User: The target is an ABM domain-containing protein from Microbulbifer.

Target sequence: MIYVLIEREIAPDMQSNYEQAARKLLNHAYRTVGFIEGQTYTAKENPLRRFTLSKWQSDLHWEHWYTSEERRGQMALLKPMLKEDERITILEAASE

Starting nanobody, numbered sequentially: EVQLVESGGGLVQAGGSLRLSCVASGIISDIYPIAWYRQPPGNERDWVATIGEDMIFYADSVKGRFTVSRDNAKNTLYLQMNSLEPEDTATYYCWDAYDDIWGQGTLVTVSS

Folding the sequences together gives this model.
Amino acid sequence: MIYVLIEREIAPDMQSNYEQAARKLLNHAYRTVGFIEGQTYTAKENPLRRFTLSKWQSDLHWEHWYTSEERRGQMALLKPMLKEDERITILEAASE
Amino acid sequence: EVQLVESGGGLVQAGGSLRLSCVASGIISDIYPIAWYRQPPGNERDWVATIGEDMIFYADSVKGRFTVSRDNAKNTLYLQMNSLEPEDTATYYCWDAYDDIWGQGTLVTVSS
Repeated sequence: MIYVLIEREIAPDMQSNYEQAARKLLNHAYRTVGFIEGQTYTAKENPLRRFTLSKWQSDLHWEHWYTSEERRGQMALLKPMLKEDERITILEAASE
Repeated sequence: EVQLVESGGGLVQAGGSLRLSCVASGIISDIYPIAWYRQPPGNERDWVATIGEDMIFYADSVKGRFTVSRDNAKNTLYLQMNSLEPEDTATYYCWDAYDDIWGQGTLVTVSS
């Protein structure tokens, strides 16, 4: 079991476009083998900052999705709408 | 590998219209996004519009004036530009998002 945190900042005036394209990306992720669950968040102080926390069966399932042609195509829709490249952090349960 | 060739650029008066074409010389899947970008003289390349499988997106500066369409039978992407302004003067490029491949560009000059 792993968690994946994705951080994005939406470029100015792109929020509506981003939300439409990101919804489609999330729908594709939901159907991917190894996807368990996910939730998207907005930073309270900046509505253009978006966070997705998703749970995957393994690193291998996440890597297969992350490098897939399907994700690559969907990310190409998002690319013009981002201020900068997304930041991805792979997480596992802490022993604490 | 896909090669992209833009055409249809030229000189046009403000308020005029032009239609640009981007012809692909390889296999293009209609599920991968293709986009138009433009580079004004002396400036960075700006995004104009993207057409995906079932969604089309436009930059705010061109909404209502520009229309993207695709003819899959001809492997061609179109950009219909109406109500052109001098600020639309640029070299226009098409971009294949899947292979990260750019065309050579077509120059559009809009005169006052």

Model: Every structure and binding effect here is a computational call, based on how a model judges the interface, rather than a measurement.

User: The binder's T50 grazes the target's L77 and P80, and its D54 forms a salt bridge with the target's K24. If I introduce T50V/D54T, does binding go down?

Model: Yes, it is predicted to drop sharply, and the model cannot place the binder reliably. Losing the charge opposite K24 is a plausible cause, though valine also removes a hydroxyl, and the effects cannot be separated.

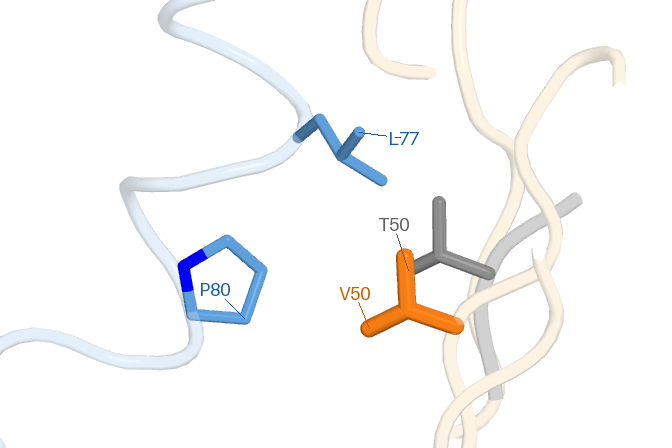
T50V beside target L77 and P80, with the old side chain gray, the new one orange and target residues blue. Throughout, dashed lines are the polar contacts of just the one model drawn; the discussion ignores those that don't recur across predictions.

User: Binder F57 lies against target N17, Q20, A21, L77 and M81. Relative to the parent sequence, is D54Q/F57M, which also replaces K24's partner, a tighter or looser binder?

Model: Much looser, by prediction, with no dependable binding geometry. Glutamine lacks a charge and methionine lacks a broad, rigid ring, so either could be responsible.

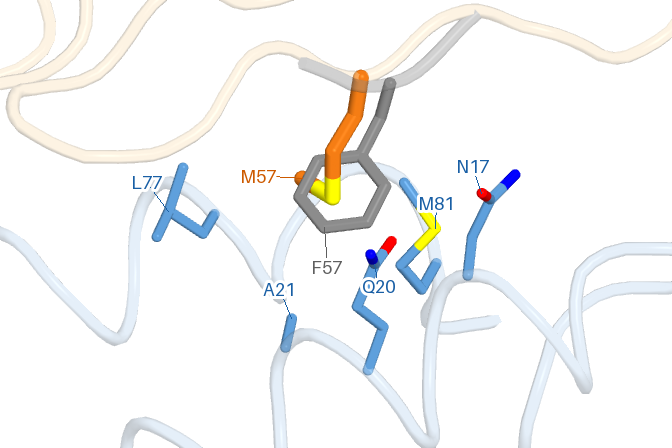
F57M with target N17, Q20, A21, L77 and M81.

User: Binder Y58 only brushes target N17. With Y58G, is binding tightened or loosened?

Model: Loosened, by the look of the prediction, and the binder's placement becomes uncertain. So light a contact hardly explains this. Glycine may make the strand carrying F57 too flexible.

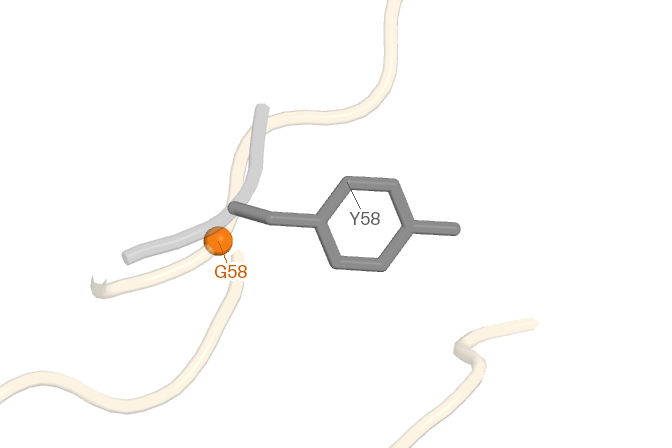
Y58G, with no target residue close enough to draw.

User: M55, in the binder's CDR2, rests on target Q20 and K24. Were the binder to carry M55I, how would it fare?

Model: Likely better, and this becomes the parent sequence. I55 keeps K24 and trades Q20 for the target's L77. A stiffer, branched hydrophobic side chain may settle more readily against these helical residues.

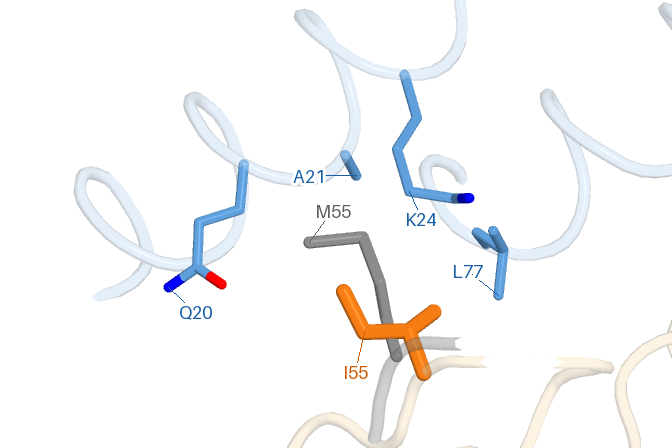
M55I with target Q20, A21, K24 and L77.

User: A97, in the binder's CDR3, sits against target A76. If A97T were the only difference from the parent sequence, would binding remain the same?

Model: No, it is predicted to decrease. T97 still touches A76 and adds a hydrogen bond to its backbone, while binder Y98 gains contact with target G73. These additions don't explain the loss; perhaps the spot suits a smaller residue.

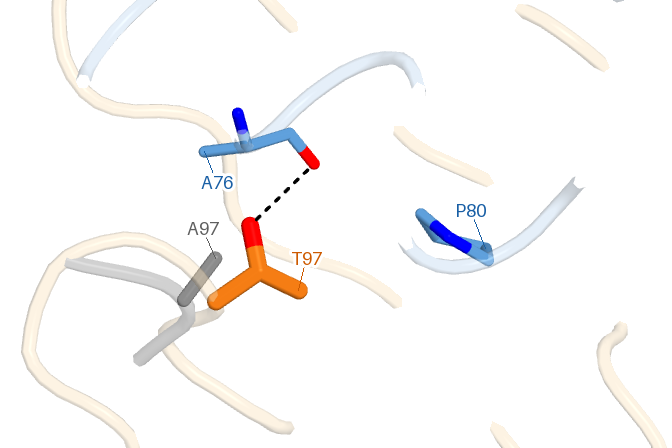
A97T with target A76 and P80.

User: D30, in the binder's CDR1, has no lasting contact with the target. Say we engineered in D30N. Gain, loss, or no real change?

Model: No real change is predicted, so the parent sequence keeps D30. Asparagine makes no lasting contact either, which suggests this charge matters little.

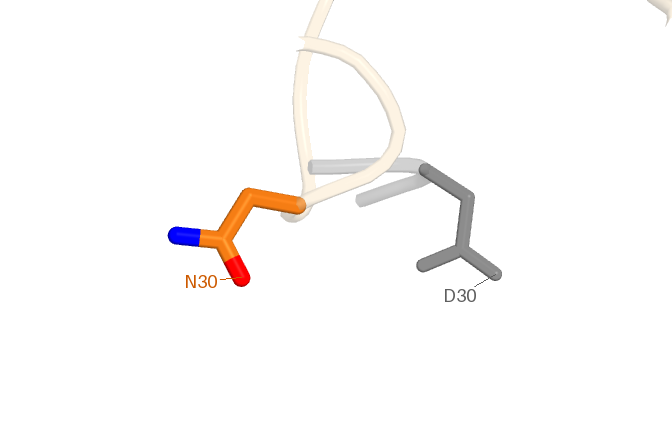
D30N, with the old binder laid onto the new pose and no target residue close enough to draw.

User: Back to binder A97, which touches target A76. If I introduce A97M, does binding go down?

Model: Yes, the model has it dropping. M97 keeps A76 and also reaches target K79. Both larger residues add contacts yet fare worse, so alanine's compactness is probably what fits here.

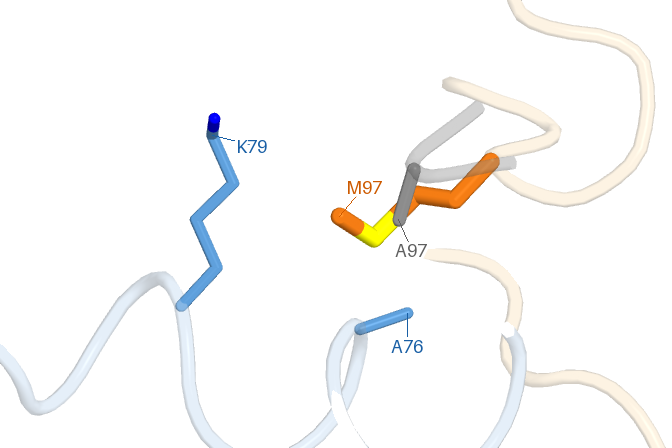
A97M with target A76 and K79.

User: Binder Y98 hydrogen-bonds to target E69 and lies against R72, with a backbone hydrogen bond there too. T50 skims target L77 and P80. Is T50D/Y98P tighter or looser than the parent sequence?

Model: Far looser in the prediction, which finds no convincing docked arrangement. Aspartate puts a charge beside hydrophobic residues, while proline removes tyrosine's aromatic ring and hydroxyl and constrains the backbone. Either could do the damage.

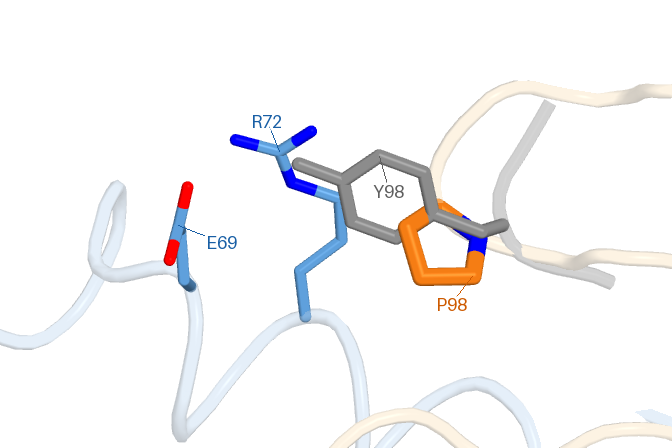
Y98P with target E69 and R72.

User: Binder D54 pairs with target K24, and Y98 with target E69 and R72. With D54Q/Y98D, is binding tightened or loosened?

Model: Loosened, according to the model. Neither new residue holds on to the target. The salt bridge is gone, and D98 may be repelled by E69, but their shares of the loss are unknown.

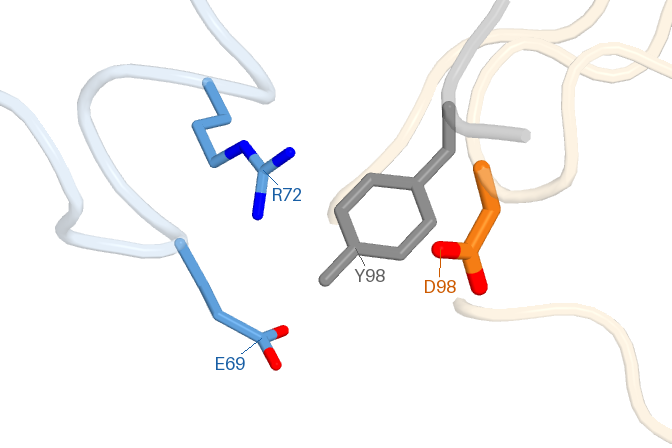
Y98D with target E69 and R72.

User: Binder F57 covers the target patch around A21, L77 and M81, and Y58 now makes a backbone hydrogen bond to target N17. How would F57S/Y58K fare?

Model: Likely much worse, with no trustworthy complex predicted. Serine would leave that largely hydrophobic patch uncovered, though lysine may also unsettle the strand.

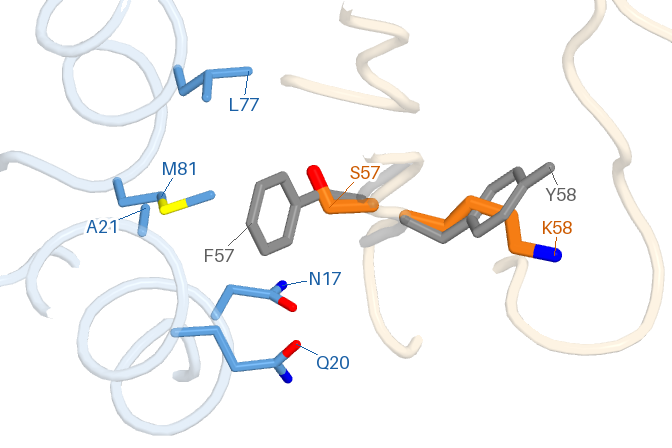
F57S/Y58K laid onto the earlier design's pose, with target N17, Q20, A21, L77 and M81.

User: If D54E, at the salt bridge to target K24, were the only difference from the parent sequence, would binding remain the same?

Model: No, it is expected to decrease. E54 makes only glancing contact with K24, and binder I55 loses target L77. The charge is unchanged, so the bridge apparently depends on aspartate's shorter reach.

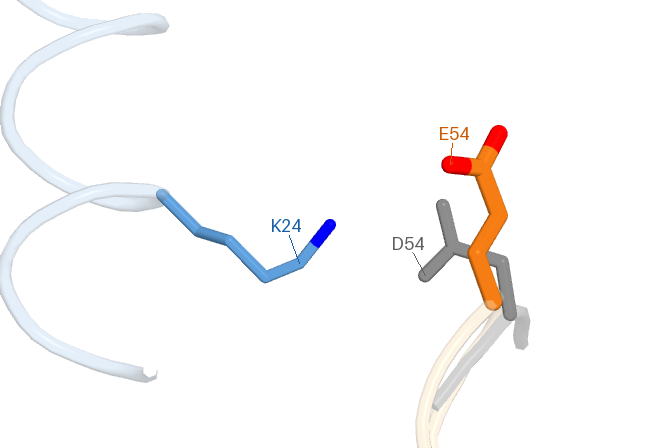
D54E with target K24.

User: Say we instead replaced that partner of K24 using D54Y. Gain, loss, or no real change?

Model: A large predicted loss, leaving the binder without a clear position. Tyrosine is both uncharged and bulky, which fits the idea that this site needs a short acid.

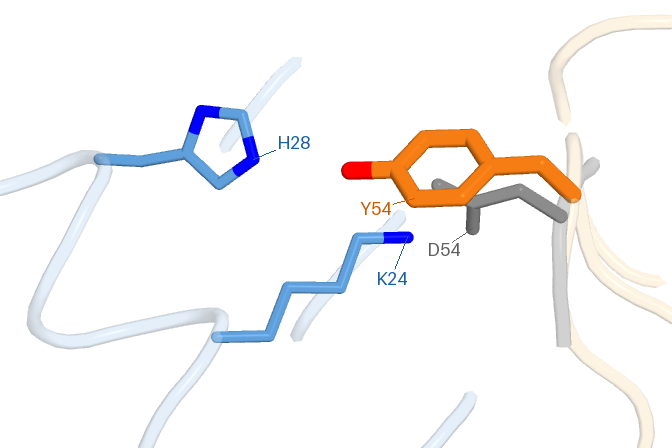
D54Y with target K24 and H28.

User: In the parent sequence, binder I31 has no stable contact and Y32 just skims target E69 and G73. If I introduce I31L/Y32K, does binding go down?

Model: No, it holds steady in the prediction, and the mutations are not kept. L31 brushes G73, while K32 forms no lasting contact, even with the acidic E69. This edge of the interface seems tolerant.

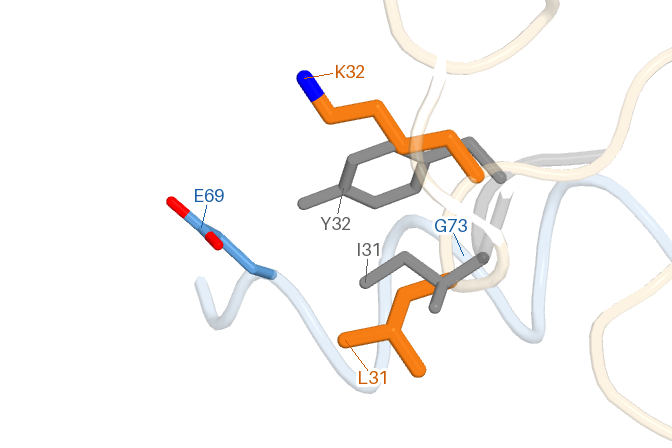
I31L/Y32K with target E69 and G73.

User: Binder I34 makes no consistent contact with the target. Is I34V tighter or looser than the parent sequence?

Model: Tighter, by prediction, so it joins M55I in the parent sequence. V34 has no consistent contact either, so contacts don't explain the gain. The smaller side chain might subtly reposition CDR1.

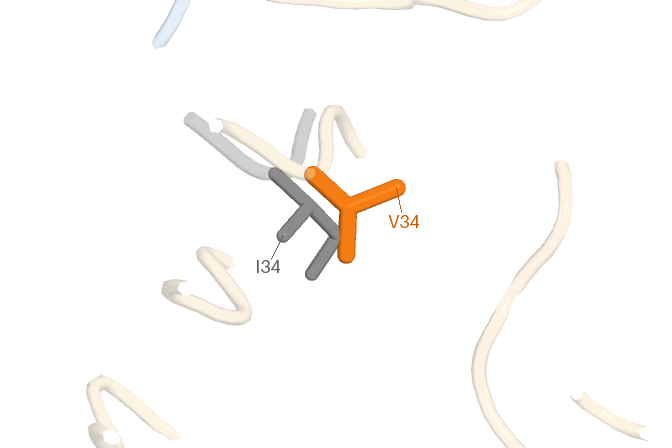
I34V, with no target residue close enough to draw.

User: Binder T50 lightly meets target L77 and P80, and F57 spans N17, Q20, A21, L77 and M81. With T50S/F57Y, is binding tightened or loosened?

Model: Tightened, by the look of the model, and both mutations enter the parent sequence. S50 grazes L77, and Y57 keeps the old ring's contacts except N17. Binder W47 gains target M81, and binder E53 hydrogen-bonds to target H28. Meanwhile I55 loses L77, Y32 loses a hydrogen bond to the backbone of E69, and Y98 loses its backbone bond to R72. The binder seems to resettle, but this step cannot credit either mutation alone.

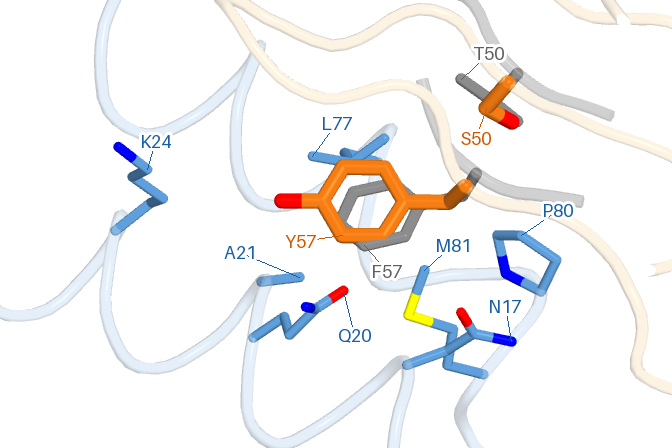
T50S/F57Y with target N17, Q20, A21, K24, L77, P80 and M81.

User: Binder Y57 now rests on target Q20, A21, L77 and M81. Were the binder to carry Y57H, how would it fare?

Model: Likely far worse, and the model no longer settles on a binding mode. Histidine is aromatic, but probably too small and polar for this patch.

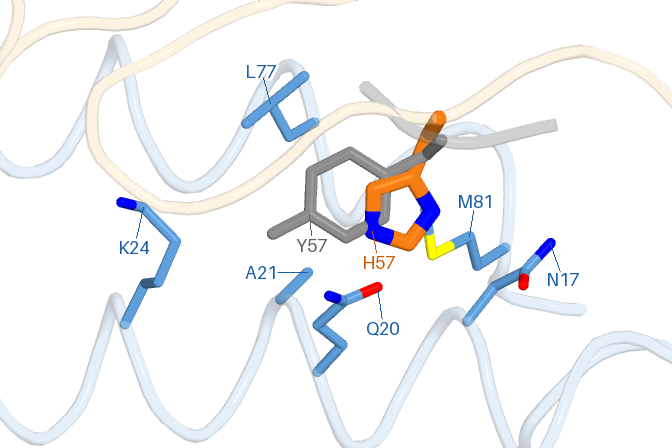
Y57H with target N17, Q20, A21, K24, L77 and M81.

User: Binder P33 nestles against target G73, A76 and L77, and G52 just reaches L77. If P33Q/G52Y were the only difference from the parent sequence, would binding remain the same?

Model: No, it is predicted to fall steeply, with no credible placement. Both mutations add bulk close to the target helix, so crowding is plausible, as is the loss of proline's rigidity.

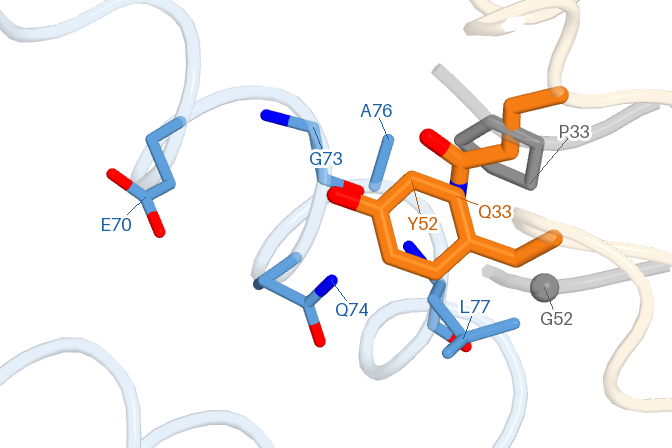
P33Q/G52Y laid onto the earlier design's pose, with target E70, G73, Q74, A76 and L77.

User: Binder P33 has those same contacts, and S50 brushes target L77. Say we engineered in P33S/S50V. Gain, loss, or no real change?

Model: A large computed loss, again with the docking unresolved. Serine gives up proline's nonpolar ring, and valine replaces a small polar side chain. Every variant with V50 or without P33 fares badly, but each carries a second mutation, so the blame stays uncertain.

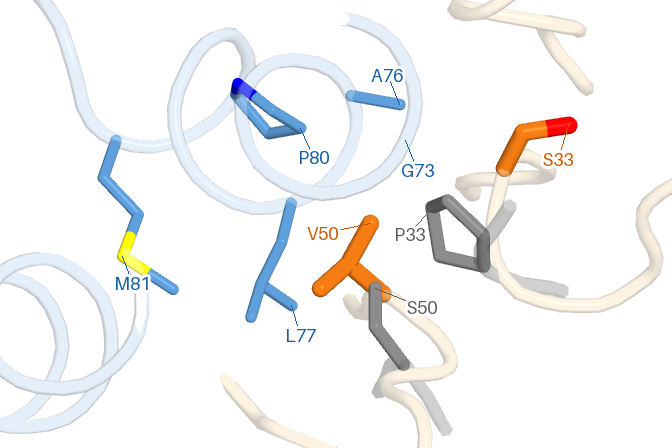
P33S/S50V with target G73, A76, L77, P80 and M81.

User: Binder Y57 sits on target Q20, A21, L77 and M81. If I introduce Y57F, does binding go down?

Model: No, it is predicted to hold steady, and the parent sequence keeps Y57. F57 regains target N17. The bond from binder E53 to target H28 disappears, as does a close approach of like charges between binder D60 and target D13, so these may offset each other. The hydroxyl looks dispensable, hinting that T50S contributed to the earlier gain.

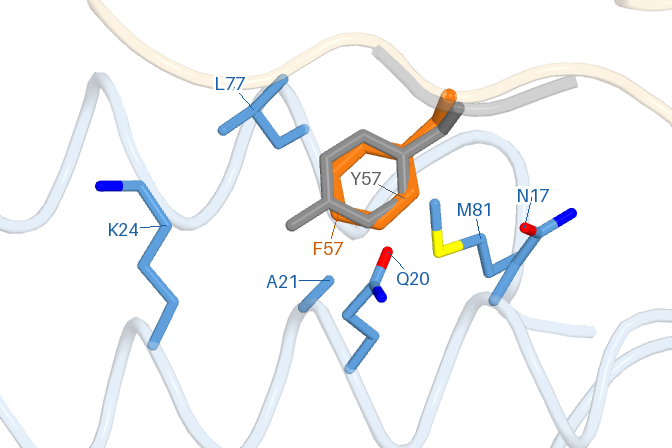
Y57F with target N17, Q20, A21, K24, L77 and M81.

User: Which design is best overall, and what does this target want from a binder?

Model: The best carries I34V/T50S/M55I/F57Y and is predicted to bind far better than the start, with a confidently modelled interface.

Final sequence: EVQLVESGGGLVQAGGSLRLSCVASGIISDIYPVAWYRQPPGNERDWVASIGEDIIYYADSVKGRFTVSRDNAKNTLYLQMNSLEPEDTATYYCWDAYDDIWGQGTLVTVSS

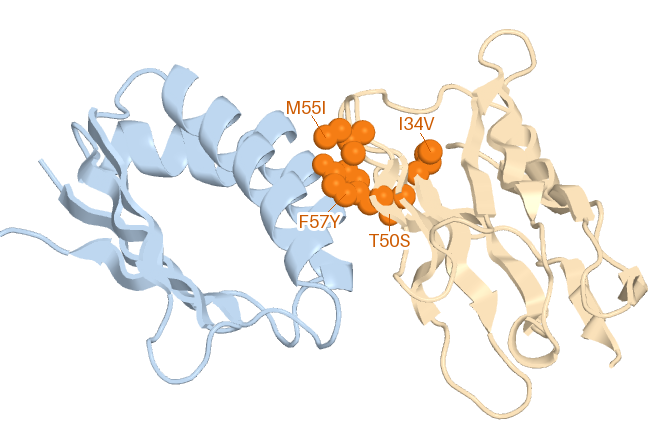
The whole final complex, with the target pale blue, the binder pale orange and side chains that differ from the start as orange spheres.

The predictions favor a binder that covers the target's helical surface with hydrophobic side chains and places a short acid beside it. Binder position 57 suits tyrosine or phenylalanine, lying on target Q20, A21, L77 and M81. Position 54 suits aspartate, paired with target K24, and isoleucine beats methionine next door at 55. Binder P33 against target G73, A76 and L77, and Y58 with its backbone bond to target N17, look worth keeping. Binder W47 covers target M14, N17, P80 and M81, though no step tests it.

Small residues are favored at binder positions 50 (serine) and 97 (alanine), and valine helps at 34, apparently indirectly. Positions 30 to 32 seem more forgiving, even though Y32 hydrogen-bonds to target E69 in the final model.

The predictions argue against lengthening or neutralizing D54, histidine at 57, glycine at 58 and extra bulk at 97. On the weaker evidence of paired mutations, they also disfavor nonaromatic residues at 57, valine or aspartate at 50, a large residue at 52, and replacing P33 or Y98.